# Reviewing a nanobody against a Pseudomonas phage protein

This site asks a binder to cover nonpolar side chains without stranding the charges beside them. The target, a phage tail assembly chaperone-like domain-containing protein from Pseudomonas, presents a helix that mixes acidic and aliphatic residues, just after a proline-rich loop. All structures and outcomes here are computed, and none rests on a binding measurement.

Target sequence: MFAKWIEEDGRFAFELTDNGGIEISDDEHAALFEPHQMVKIIGRGVDGRPELQDPPQPTADELAAIERTWRDNQLSLTDGVVTRHRDELEDGSETTLTATQYAELQTYRRVLRGWPESGEFPLKEHRPVAPSWLAIQSQ

Starting nanobody (VHH): QVQLVESGGGLVQPGGSLRLSCAASRSLSDFTMVGWYRQAPGKERESVASHVASGKIFYADSVKGRFTISRDNAKNTVYLQMNSLKPEDTAVYYCTTLEYGDVEFSWGQGTQVTVSS

Residues are numbered sequentially along each chain, without an antibody numbering scheme. Every mutation is in the binder.

## 1. T32V

T32, in CDR1, rests against the target's I66. Its change to valine is classified as affinity-enhancing in the prediction. V32 keeps that contact and also reaches target T69. Trading a hydroxyl for a methyl probably gives the isoleucine a more suitable, nonpolar neighbor. T32V is carried forward.

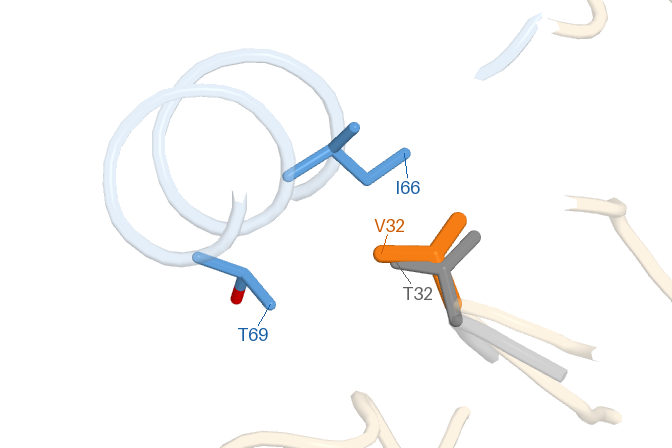
T32V beside target I66 and T69, with the old side chain gray, the new one orange and target residues blue. Throughout, dashed lines are the polar contacts of just the one model drawn; some don't hold up in repeat predictions, and the text doesn't count them.

## 2. V103L

V103, in CDR3, only grazes target Q57, P58 and K124. Predicted binding by the V103L variant resembles that of the best design so far. The leucine lies against K124 and new contacts form elsewhere, but binder M33 loses target I66. These changes may offset one another, and valine stays.

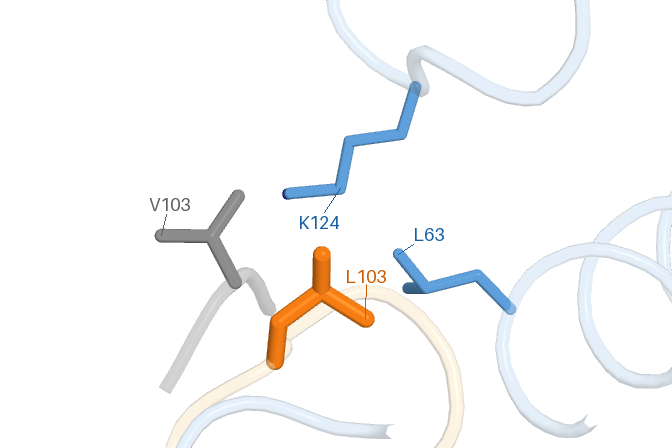
V103L with target L63 and K124.

## 3. F58L

F58, in CDR2, covers D61, E62 and A65 of the target helix. In the F58L variant, the modelled interaction is strengthened. Leucine gives up A65, while binder Y37 and S50 settle against E62 and binder S54 hydrogen-bonds to target T69. The smaller side chain may let its neighbors seat more closely. F58L is kept.

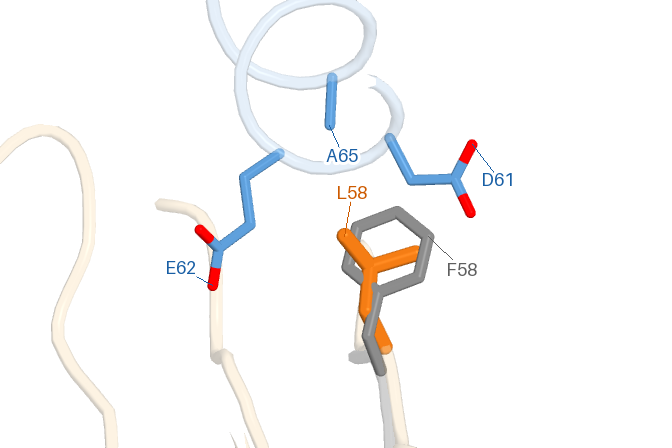
F58L with target D61, E62 and A65.

## 4. G101Y

G101, in CDR3, hydrogen-bonds through its backbone to target K124. My guess from the model is that G101Y leaves binding unchanged. Tyrosine makes the same backbone bond, and its ring finds no consistent partner, which would explain the lack of benefit. Glycine stays.

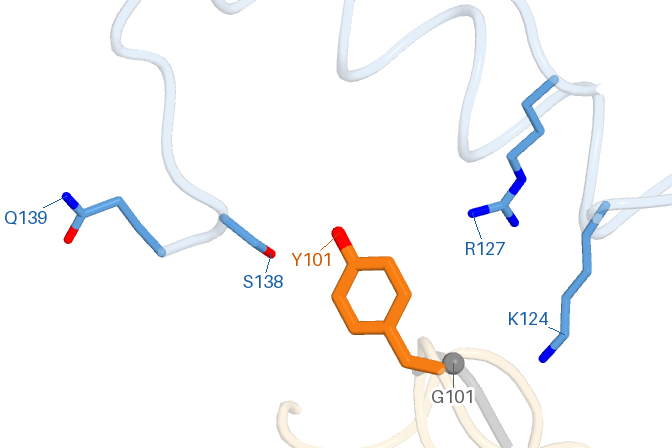
G101Y with target K124, R127, S138 and Q139.

## 5. E104V

E104, in CDR3, leans on target V39. The prediction classes E104V as affinity-neutral. Although two valines might seem a natural pair, the new side chain makes no lasting contact with the target. The glutamate's contact apparently contributes little, and the mutation is set aside.

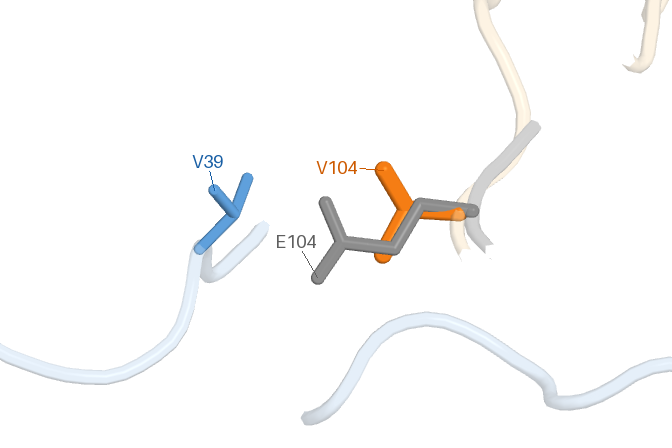
E104V near target V39.

## 6. L58Y

L58 sits against target D61 and E62. Predicted binding by the L58Y variant trails far behind that of the best design so far. The model cannot place this variant reliably, so its contacts are unknown. Phenylalanine was accommodated here, which suggests that the added hydroxyl, through its length or the cost of burying it, compounds an already awkward ring. Leucine stays.

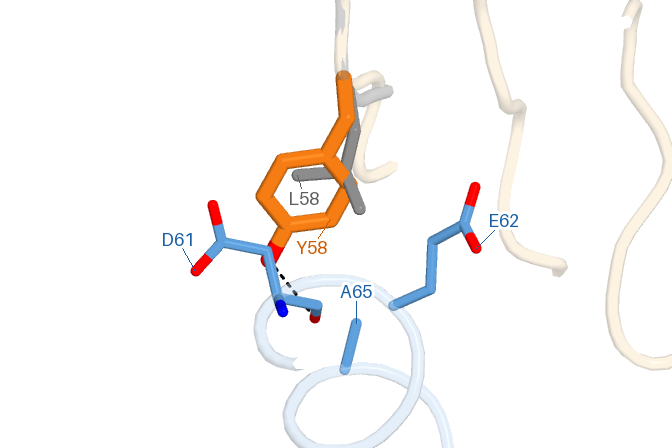
L58Y with target D61, E62 and A65.

## 7. V52G

V52, in CDR2, meets target A65. In the V52G variant, the computed interaction is weakened. Glycine loses that contact and binder M33 loses target I66, although binder V32 and L98 gain contacts with the helix. Removing valine probably uncovers a small hydrophobic patch and loosens the loop. Valine is retained.

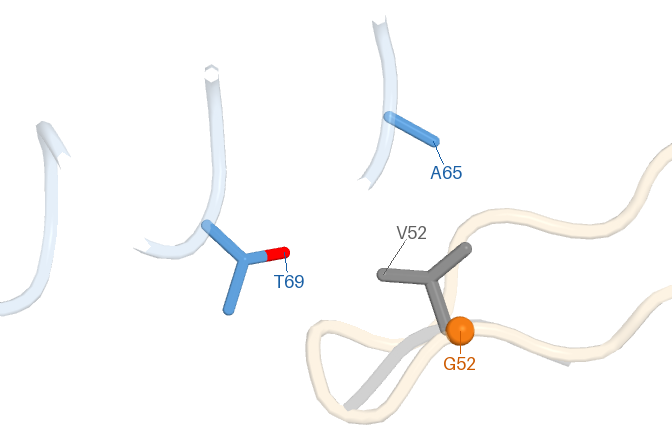
V52G with target A65 and T69.

## 8. G101S

G101 again starts with its backbone bond to target K124. I expect from the model that G101S makes little difference to binding. Serine preserves the bond, as tyrosine did, consistent with an interaction that depends little on the side chain. The mutation is not adopted.

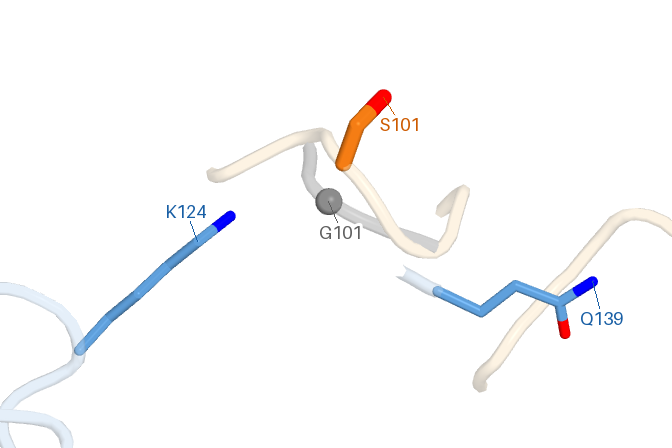
G101S with target K124 and Q139.

## 9. A53S and V103L

A53, in CDR2, has no regular target partner, and V103 brushes target Q57, P58 and K124. Together, A53S and V103L are predicted to enhance affinity. S53 lightly touches target T69, L103 now meets target L63, and binder M33 loses target I66.

The leucine pairing is chemically attractive, but V103L alone was neutral in round 2, before F58L was present. Neither mutation can take sole credit, and both are carried forward.

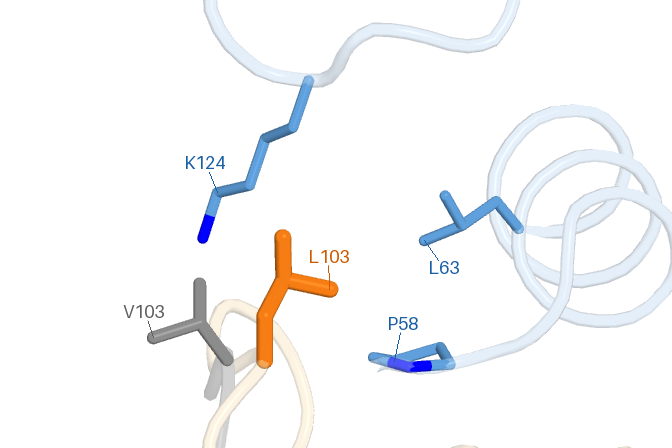
V103L with target P58, L63 and K124.

## 10. S53A and G101Y

S53 skims target T69, while G101 holds its backbone bond to target K124. With S53A and G101Y, predicted binding is comparable to that of the best design so far. A53 loses the light contact, Y101 keeps the bond, and binder F105 and Q112 pick up target P56 and E7, respectively. This hints that the serine is dispensable, though the tyrosine could mask a loss. Neither change is kept.

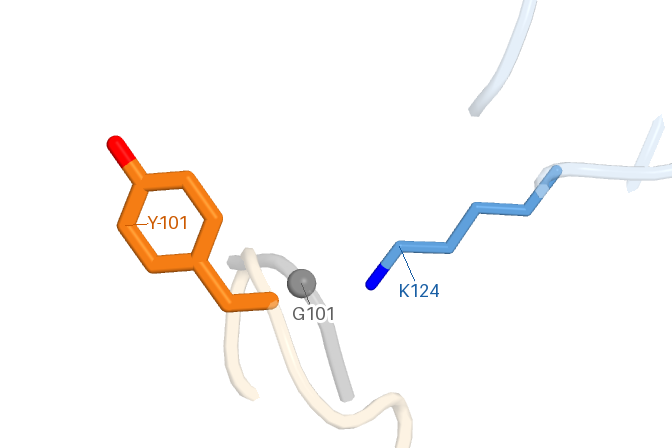
G101Y beside target K124.

## 11. L98A

L98, in CDR3, makes only glancing contact with target P58 and I66. In the L98A variant, the modelled interaction is greatly weakened. Alanine reaches neither residue, and binder L103 moves against I66. The penalty is larger than such light contacts suggest, so L98 may fill space or support the shape of CDR3. Leucine stays.

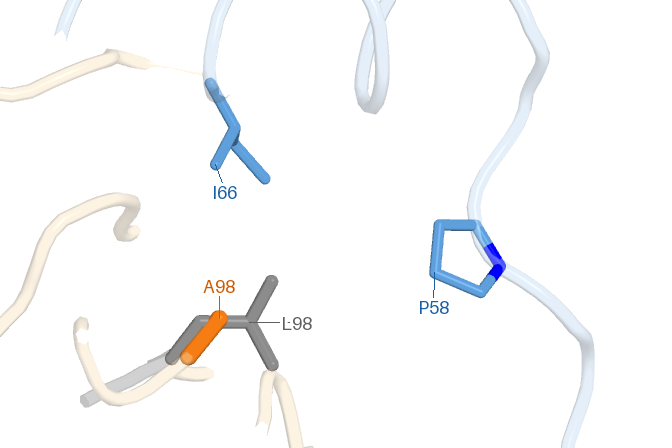
L98A with target P58 and I66.

## 12. L98S

The same leucine, at the edge of target P58 and I66, now becomes serine. My reading of the prediction is that L98S weakens binding. Serine also falls short of the target, and binder L103 again meets I66. Lost hydrophobic bulk fits both substitutions, but the contacts do not explain why serine costs less than alanine. L98 remains.

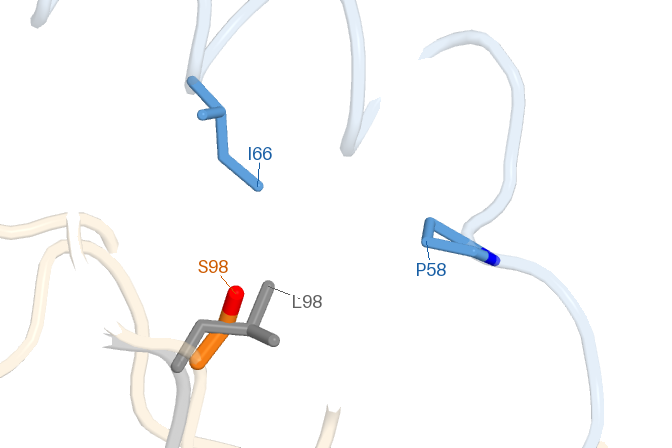
L98S with target P58 and I66.

## 13. L58T and L98G

L58 lies against target D61 and E62, and L98 just reaches target P58 and I66. The combination of L58T and L98G is classified as strongly affinity-reducing in the prediction. No dependable binding arrangement emerges. Given the earlier losses at position 98, glycine could be sufficient cause, so threonine at 58 cannot be judged separately. Both leucines stay.

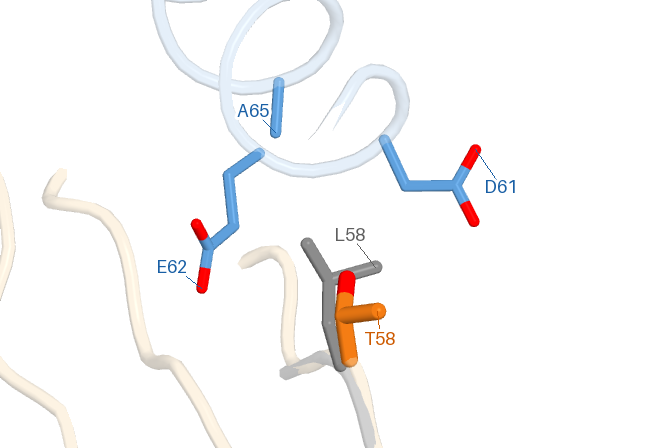
L58T with target D61, E62 and A65, the variant overlaid on the earlier design's pose.

## 14. M33R

M33, in CDR1, rests against target E62. Predicted binding by the M33R variant falls far below that of the best design so far. The model finds no convincing placement, despite the apparent opportunity for a salt bridge. Arginine may be too bulky, or too costly to desolvate, where other binder residues already surround E62. Methionine is retained.

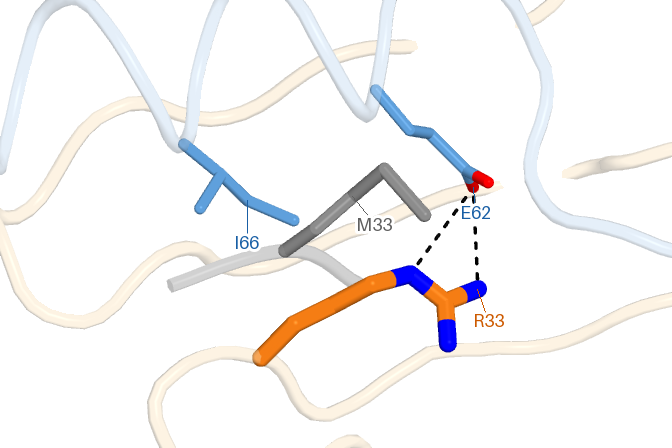
M33R with target E62 and I66.

## 15. V32P

V32 touches target I66 and T69. In the V32P variant, the computed interaction is preserved. Proline keeps I66 but loses T69, while binder V52, L98 and L103 gain target I66, P58 and K124, respectively. A compact nonpolar residue beside I66 thus seems to matter more than reaching T69. Valine stays.

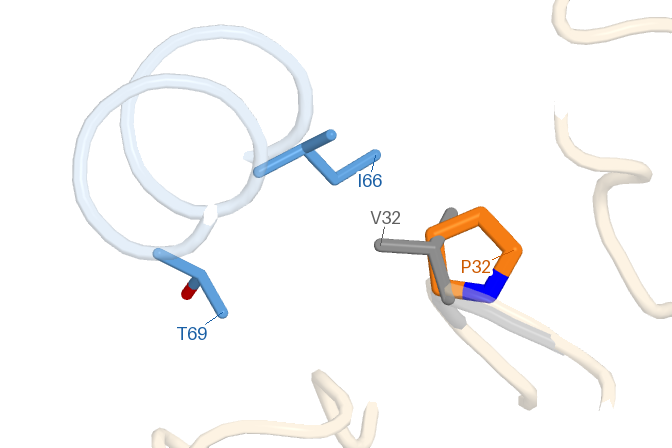
V32P with target I66 and T69.

## 16. M33Y and F105M

M33 contacts target E62, and F105, in CDR3, lies along target Q57 and P58. I expect from the model that M33Y with F105M weakens binding severely. Y33 keeps the E62 contact and adds a hydrogen bond to it, while M105 retains only P58. Crowding at 33 or loss of the ring at 105 could be responsible, and this pair cannot distinguish them. Both are discarded.

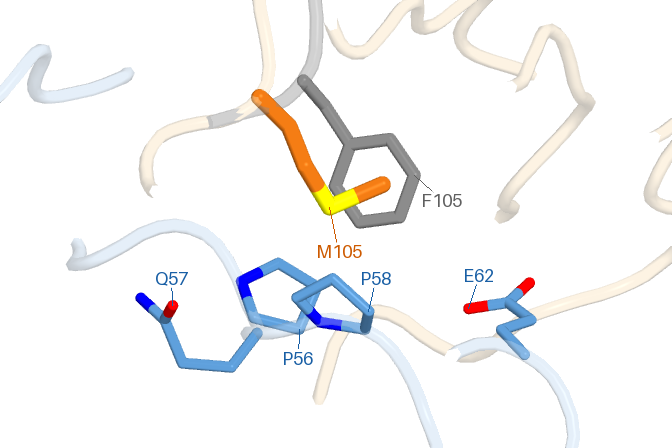
F105M with target P56, Q57, P58 and E62.

## The resulting design

The best design overall comes from round 9 and carries T32V, A53S, F58L and V103L. Its predicted binding is far better than that of the starting nanobody, with moderate confidence in the modelled interface.

Final sequence: QVQLVESGGGLVQPGGSLRLSCAASRSLSDFVMVGWYRQAPGKERESVASHVSSGKILYADSVKGRFTISRDNAKNTVYLQMNSLKPEDTAVYYCTTLEYGDLEFSWGQGTQVTVSS

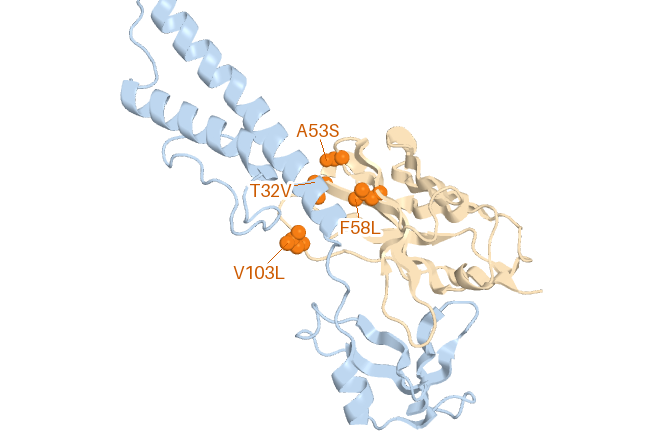
The whole final complex, with the target pale blue, the binder pale orange and side chains that differ from the start as orange spheres.

## What this target wants

Along the target helix, the predictions favor modestly sized nonpolar side chains: valine or proline at binder position 32 beside I66, valine at 52 against A65, and leucine at 58 over D61 and E62. Target E62 is bordered by binder M33 and takes hydrogen bonds from binder Y37, S47 and S50, so neutral donors appear to accommodate its charge.

The target's P56 to P58 loop is covered by binder Y37, R45, F105 and W107, a largely aromatic surface whose members were never varied alone. In CDR3, the predictions favor keeping L98 despite its slight direct contact. L103 beside target L63 is supported only as part of a pair. Position 101 binds target K124 through its backbone and accepts glycine, serine or tyrosine, while 104 accepts glutamate or valine.

The predictions argue against shrinking 52 or 98, placing tyrosine at 58 or arginine at 33, and combining M33Y with F105M. At this site they favor close nonpolar fit, and a nearby acid is not reason enough to add a charge or a hydroxyl.